# Mutating a minibinder against a cryptochrome/photolyase family protein

The target is a cryptochrome/photolyase family protein from unclassified Pelagibacteraceae.

Target sequence: MNLIFLYDEFMRVPLGMEGNPVYIFDNTLSEGYELSEKIIENRYFLAKEAGAEIYQGNTYEILQEIHSQNPISKITTKATFRPVYQELFQKLGDAYDVEQLPDYFLLQDNYLHPAKRFFQYWNKIKKNLKY

Starting binder: SKEELMEIILFKYALVFFYKNGGSLESPSAKDILIDMIEDVLENGGEDDKDAKKAAKKLIKKLKAAKSQQEFRDLAADYTQKAFLLN

Computed backbone of the complex, before any changes:
């Protein structure tokens, strides 16, 4: 099956994408801090609205259990600059076919320079923002 | 709002730069480092975009208002979740 790996920067299944959305509350991915109940409740709500199966526990162990019951042929997720998720997705690639969708705002490393370039970056993208 | 979107993008920009320089949100200095990065945008931005400067000042105010590590981390988590609204 195709698994869609949702996380806090990727809480919506893209239109027309087929797969089984999954959200995992994994404390090892929280960068060593606990989230307040309010944030957890909002993440649970967003995951439910996305139609995800929701789990709590270690991501590797949960994916192994899912795979044993219904073999995972591909994992689709969204690219990020968060180191904990970059490491996760790289290691998952040892066992699964992991596809990372591009993050439109983070694909151009040239715009990720210090302060002098933020306003140039903002001026280029503001026309395409929805509000 | 447009201002809220600018805050979200600015925070995401600062956070990505923070991570690329080896930063961690576990660090007790993470808030101050992020504030310093956003203040640097205000001082050295090169363009006089009043709306962008207003959004940066508002974001700095919100970050400084977080008086505990938990309040800061909740704020950072909230901005991270809102970033998926950017299409």
């Amino acid at each position: 099956m195709n698994l869609i790996f949702l996380y806090d920067e990727f809480m919506r299944v893209p239109l027309g994408m087929e797969g089984n959305p999954v959200y995992i509350f994994d404390n090892t991915l929280s960068e060593g801090y606990e989230l307040s109940e309010k944030i957890i409740e909002n993440r649970y709500f967003l995951a439910k609205e996305a139609g995800a199966e929701i789990y709590q526990g270690n991501t590797y162990e949960i994916l192994q259990e899912i795979h044993s019951q219904n073999p995972i042929s591909k994992i689709t997720t969204k690219a990020t600059f968060r180191p904990v998720y970059q490491e996760l997705f790289q290691k998952l690639g040892d066992a699964y076919d992991v596809e990372q969708l591009p993050d439109y705002f983070l694909l151009q490393d040239n715009y990720l320079h210090p302060a002098k370039r933020f306003f140039q970056y903002w001026n280029k993208i503001k026309k395409n923002l929805k509000y | 709002s447009k201002e809220e979107l600018m805050e979200i993008i600015l925070f995401k920009y600062a956070l990505v730069f923070f991570y690329k320089n080896g930063g961690s949100l576990e660090s007790p200095s993470a808030k101050d480092i992020l504030i310093d990065m956003i203040e640097d945008v205000l001082e050295n931005g090169g363009e006089d975009d009043k709306d962008a400067k207003k959004a940066a000042k508002k974001l700095i105010k919100k970050l400084k208002a977080a008086k505990s590590q938990q309040e800061f981390r909740d704020l950072a988590a909230d901005y991270t979740q809102k970033a998926f609204l950017l299409n």

All structures and binding outcomes here are computer predictions, not measurements.

## S1E and D74I

Problem: The binder changes S to E at position 1, which has no steady contact, and D to I at position 74. In helix 4, D74 hydrogen-bonds to target S36 and touches I39. Is this variant predicted to bind more tightly or loosely than its parent, the best design so far?

Solution: Neither, so the parent stays. I74 trades those contacts for one with target E34, and new contacts with target Y33 may compensate.

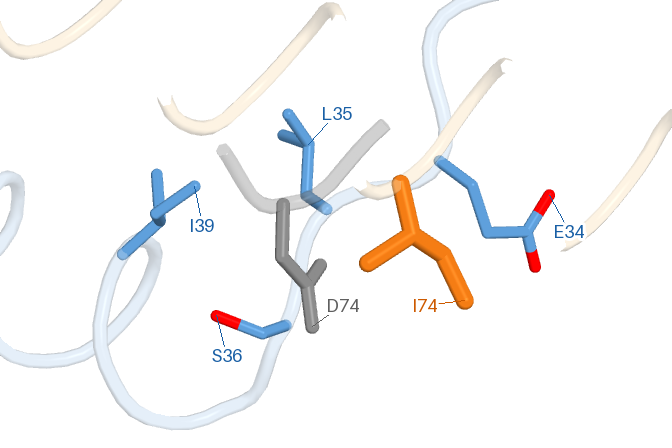
D74I beside target E34, S36 and I39, with the old side chain gray, the new orange and the target blue. Here and below, any dashes link polar atoms that lie close in one sampled model; a bond that most other predictions lack is treated as absent in the text.

## F17E and Y19L

Problem: Helix 1 changes F to E at position 17 and Y to L at position 19. F17 touches target H113 and P114; Y19 hydrogen-bonds to target E31 and rests against F81, R82 and P83. How would you characterise the outcome?

Solution: Predicted binding is impaired, and no reliable pose emerges. Losing either ring's contacts could be responsible.

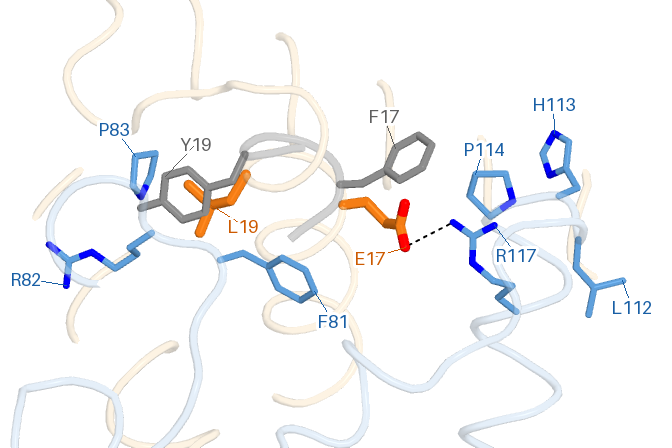
Y19L and F17E with target F81, R82, P83, H113 and P114.

## K12M and N44D

Problem: We change K to M at position 12 and N to D at position 44. K12, in helix 1, salt-bridges target D103 and touches L106; N44, in helix 2, grazes target A115 and K116. What's the verdict?

Solution: Neutral, with predicted binding unchanged. M12 meets target F105 and D44 meets target R117, perhaps offsetting the lost bridge.

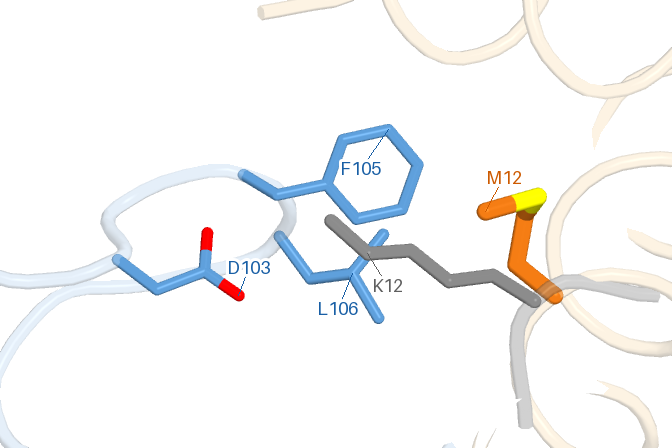
K12M with target D103, F105 and L106.

## F17I and N44W

Problem: Take F to I at position 17, against target H113 and P114, and N to W at position 44, near target A115 and K116. What happens to predicted affinity?

Solution: It holds. I17 only brushes target P114, but W44 hydrogen-bonds to target H113 and touches A115, possibly replacing what F17 supplied.

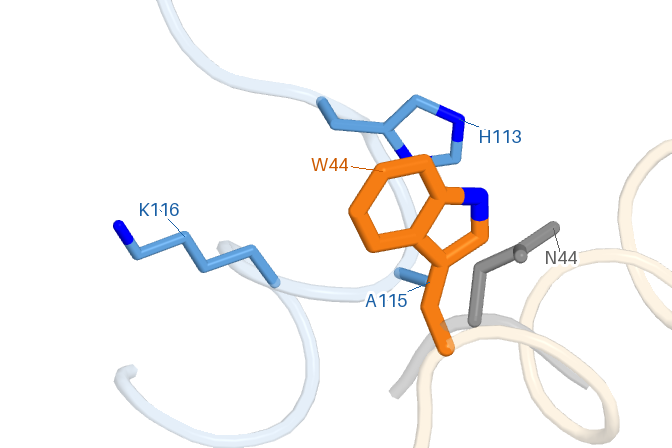
N44W with target H113, A115 and K116.

## D74T

Problem: D to T at position 74 alters the residue contacting target S36 and I39. Is this variant a worse binder than the parent?

Solution: Yes, it is predicted to be worse, with no dependable pose. Since the isoleucine variant tolerates losing the S36 bonds, the contacts don't explain this.

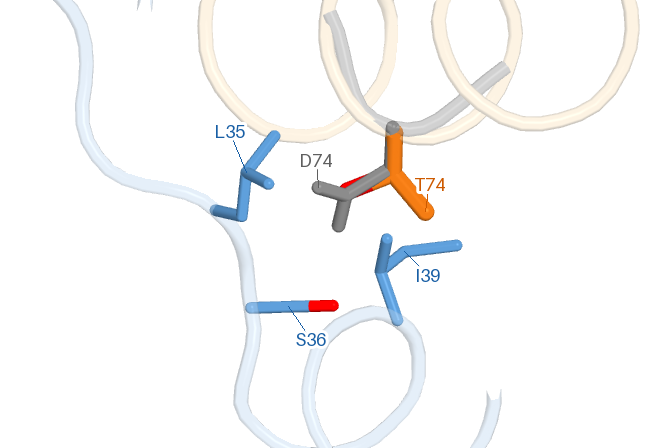
D74T laid onto the parent's pose, beside target L35, S36 and I39.

## Q81D

Problem: In helix 4, Q to D at position 81 replaces a residue that hydrogen-bonds to target N42 and touches R43. Tighter or looser?

Solution: Neither; predicted affinity roughly matches the parent's. D81 salt-bridges target R43 but approaches target D8, so attraction and repulsion may cancel.

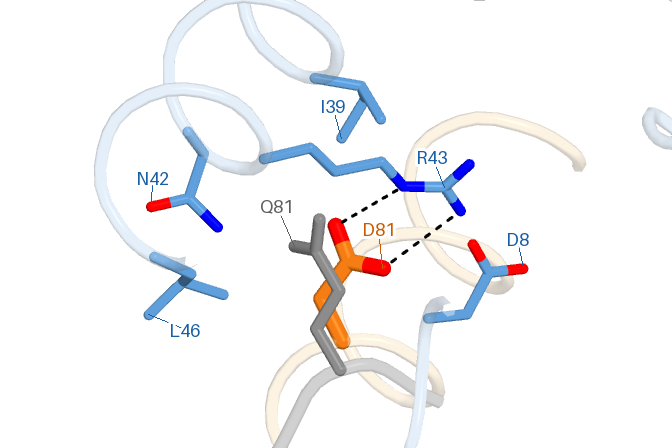
Q81D with target D8, N42 and R43.

## F84L

Problem: F to L at position 84 removes a helix 4 ring lying against target E9 and M11. How would you describe the result?

Solution: Impaired binding is predicted. The binder cannot be placed with confidence, leaving the cause unclear.

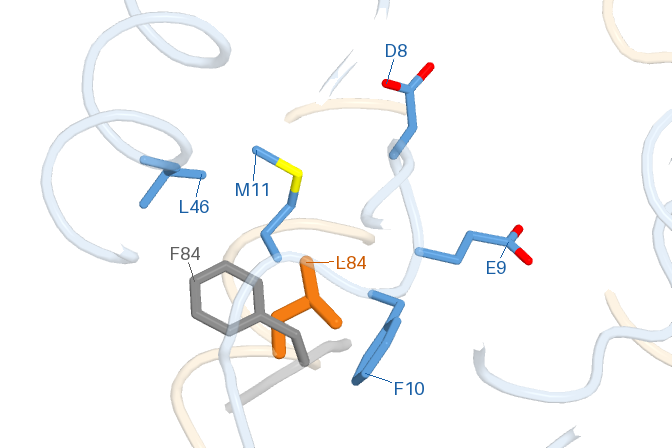
F84L with target E9, F10 and M11.

## A77E

Problem: A to E at position 77 lengthens a helix 4 residue that scarcely reaches target L35, I39 and R43. What's the verdict?

Solution: Favourable: predicted binding improves, and this variant becomes the parent. E77 salt-bridges target R43 and lies against Y33 and I39. These gains apparently outweigh the nearby negative charge of target D8 and binder D74's lost bonds to target S36.

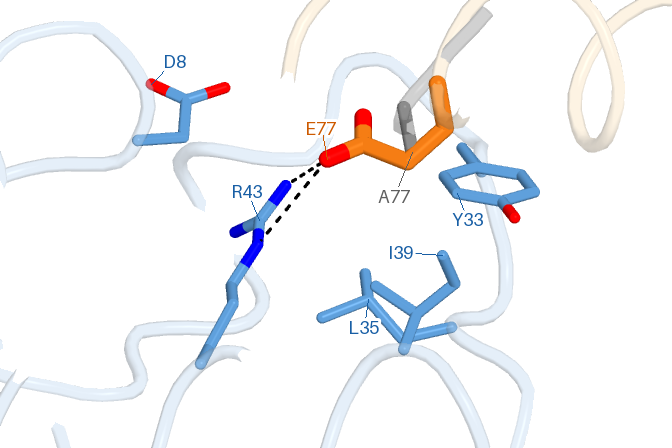
A77E with target D8, Y33, I39 and R43.

## Y13A and T80I

Problem: We change Y to A at position 13 and T to I at position 80. Y13, in helix 1, hydrogen-bonds to target P114's backbone and touches R117, F118 and Y121. T80, in helix 4, skims target D8 and E9. What does this do to affinity?

Solution: It raises predicted affinity greatly, and both mutations carry forward. The binder shifts, with A13 against target F118 and W122, and I80 against target E9 and R82. Alanine may let helix 1 settle closer to the aromatic patch, though this variant cannot apportion the credit.

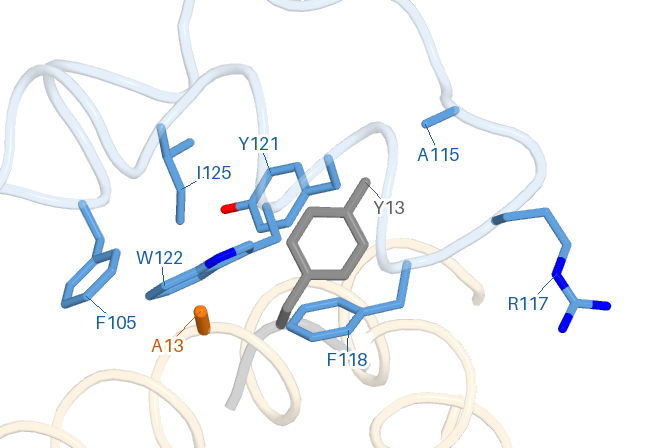
Y13A with target F118, Y121 and W122.

## K20N

Problem: K to N at position 20 removes a helix 1 lysine that touches target F81 and salt-bridges D109. Is binding worse?

Solution: No, it is predicted to be equivalent. N20 only grazes target Y111 and L112, suggesting the bridge is dispensable.

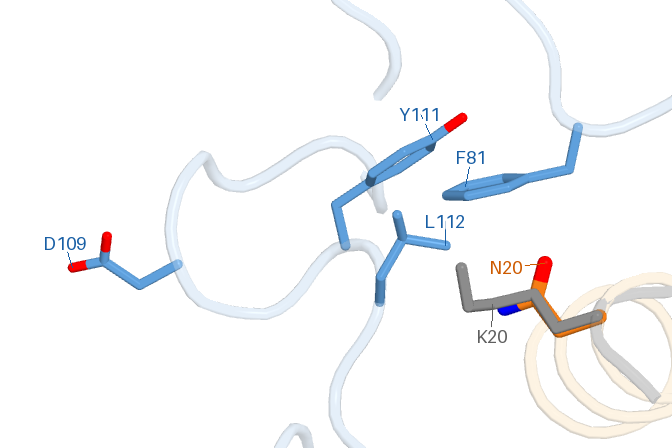
K20N with target F81, D109, Y111 and L112.

## F84S

Problem: Consider F to S at position 84, whose ring now leans on target L46. Is the variant tighter or looser?

Solution: Much tighter, by prediction, and it becomes the parent. S84 nestles against target E9, F10 and M11, forming a backbone-to-backbone hydrogen bond with M11. A small side chain probably lets the main chains meet, which leucine, tried in an earlier parent, may not allow.

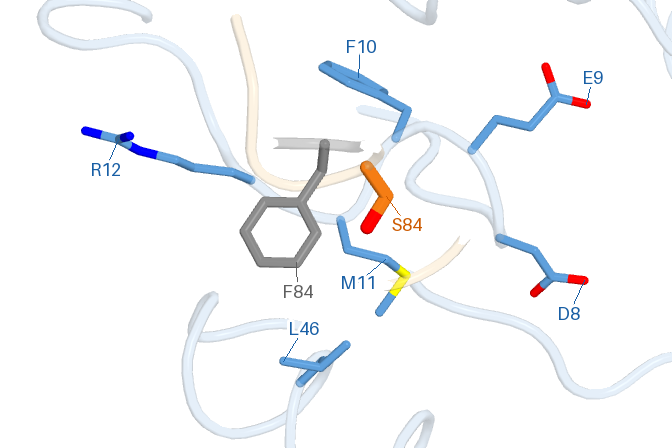
F84S with target E9, F10, M11 and L46.

## Q70K and R73H

Problem: Helix 4 changes Q to K at position 70 and R to H at position 73. Q70 hydrogen-bonds to target E34's backbone; R73 touches target Y33. How would you characterise the outcome?

Solution: Predicted binding is unchanged. K70 merely brushes target S36, while H73 keeps the Y33 contact, so the lost bond seems to matter little.

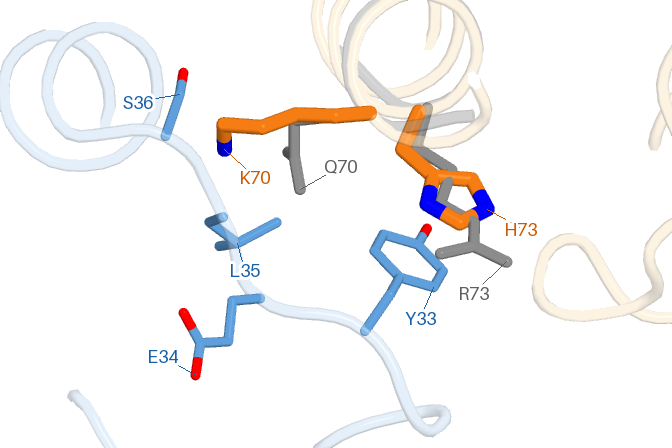
Q70K and R73H with target Y33, E34 and S36.

## L85F

Problem: L to F at position 85 enlarges a helix 4 residue touching target M11 and L46. What's the verdict?

Solution: Neutral for predicted binding. F85 keeps target L46 and exchanges M11 for R12, apparently an even trade.

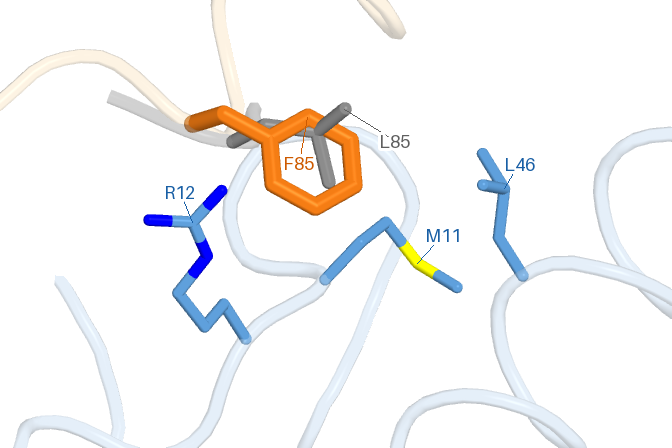
L85F with target M11, R12 and L46.

## I80Q

Problem: I to Q at position 80 puts an amide where isoleucine touches target E9 and F81. What does that do to affinity?

Solution: It reduces predicted affinity. Q80 keeps target E9 but loses F81, suggesting that a hydrophobic side chain better suits that ring.

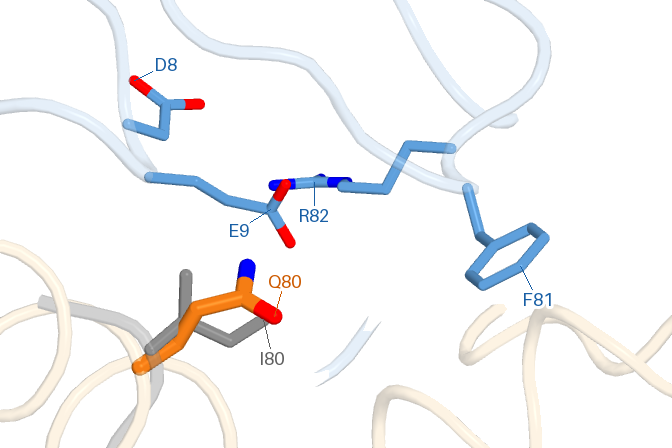
I80Q with target E9, F81 and R82.

## Y19H and L85W

Problem: We change Y to H at position 19 and L to W at position 85. Y19 contacts target E31, F81, R82 and P83; L85 touches target M11 and L46. Is binding worse?

Solution: Yes, it is predicted to be. H19 loses target F81 and the E31 hydrogen bond, while W85 touches target R12 and L46. The tolerated F85 makes those same contacts, so suspicion falls on H19, without proof.

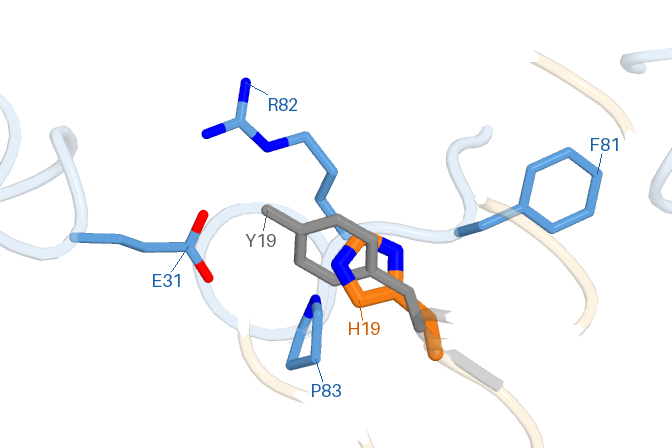
Y19H with target E31, F81, R82 and P83.

## A13W

Problem: A to W at position 13 adds a double ring where alanine meets target F105, F118, Y121 and W122. Tighter or looser?

Solution: Far looser, in the prediction. The pose shifts, W13 lies against target P114, F118 and Y121, and binder L10 and A14 lose contacts with the aromatic patch. Bulk here probably holds helix 1 away, as tyrosine may also do.

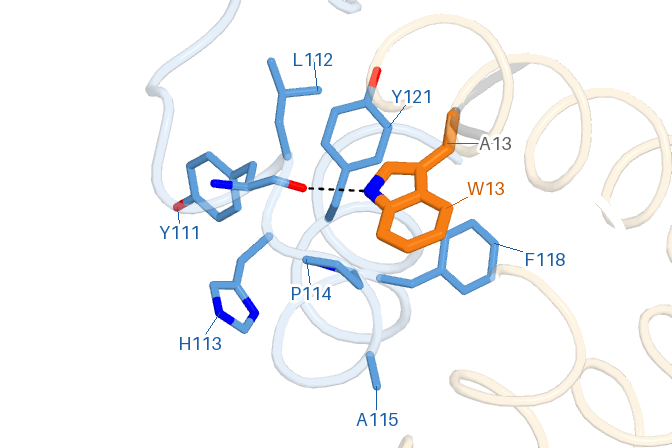
A13W with target P114, F118 and Y121, the old binder laid onto the new pose.

## E26R

Problem: E to R at position 26 reverses the charge of a loop residue touching target E31 and G32. How would you describe the result?

Solution: Unchanged binding is predicted. R26 retains only target G32, so charge seems unimportant here.

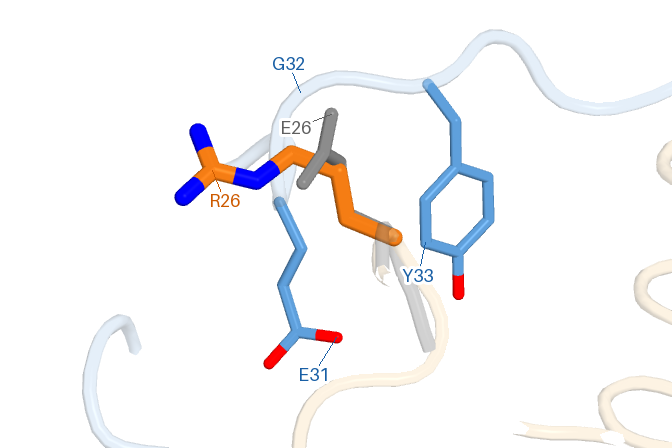
E26R with target E31, G32 and Y33.

## A52D

Problem: A to D at position 52 adds charge where helix 3 hardly reaches target W122 and K126. What's the verdict?

Solution: Unfavourable, with weaker predicted binding. D52 hydrogen-bonds to target W122 and salt-bridges K126, but binder V41 loses target W122, and binder V16 and F17 lose target L112. The polar gains may not repay the lost hydrophobic contact.

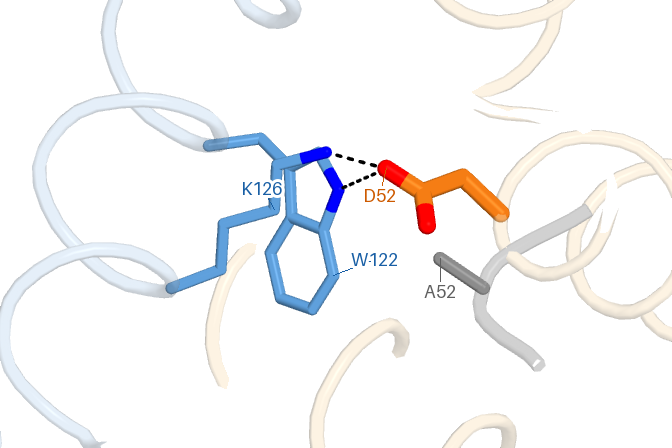
A52D with target W122 and K126.

## R73N and Q81T

Problem: Take R to N at position 73, against target Y33, and Q to T at position 81, against target R43. What do these mutations do to affinity?

Solution: They leave predicted affinity about the same, probably because both partners remain: N73 touches Y33 and T81 hydrogen-bonds to R43.

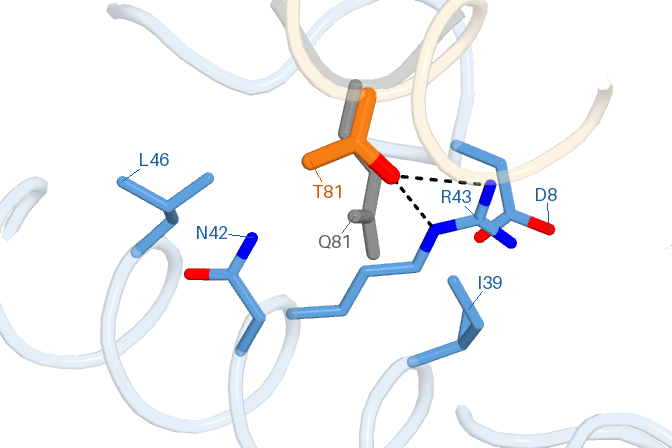
Q81T with target I39, N42 and R43.

## What the target wants from a binder

The best design carries Y13A, A77E, T80I and F84S, and is predicted to bind far better than the start.

Its sequence: SKEELMEIILFKAALVFFYKNGGSLESPSAKDILIDMIEDVLENGGEDDKDAKKAAKKLIKKLKAAKSQQEFRDLAEDYIQKASLLN

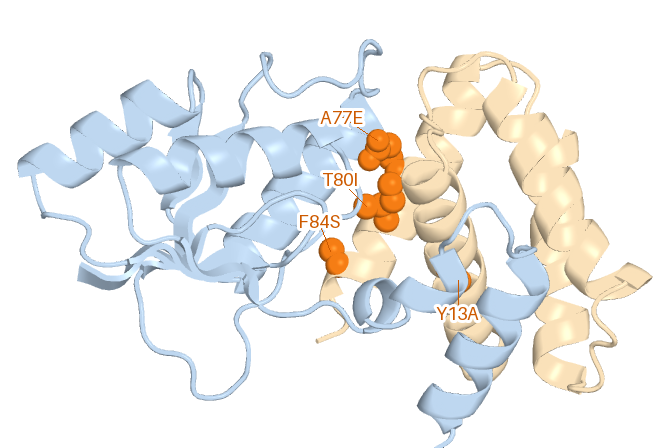
The final complex, with the target pale blue, the binder pale orange and mutated side chains as orange spheres.

In binder helix 1, the predictions favour a small residue at position 13, surrounded by hydrophobic I9, L10, V16 and F17, facing the target patch of F105, F118, Y121 and W122. They also appear to favour tyrosine at position 19, reaching target E31 and F81, although it is never mutated alone.

In helix 4, they favour glutamate at position 77 for target R43 and R82, hydrophobic isoleucine at 80 for target F81, and a small serine at 84, whose backbone pairs with target M11.

Binder positions 12, 20, 26, 44, 70, 73 and 81 tolerate the substitutions tried. The predictions argue against bulk at 13 or 84, glutamine at 80, aspartate at 52 and, in the starting design, threonine at 74. Above all, they favour a close fit, which an extra salt bridge does not necessarily replace.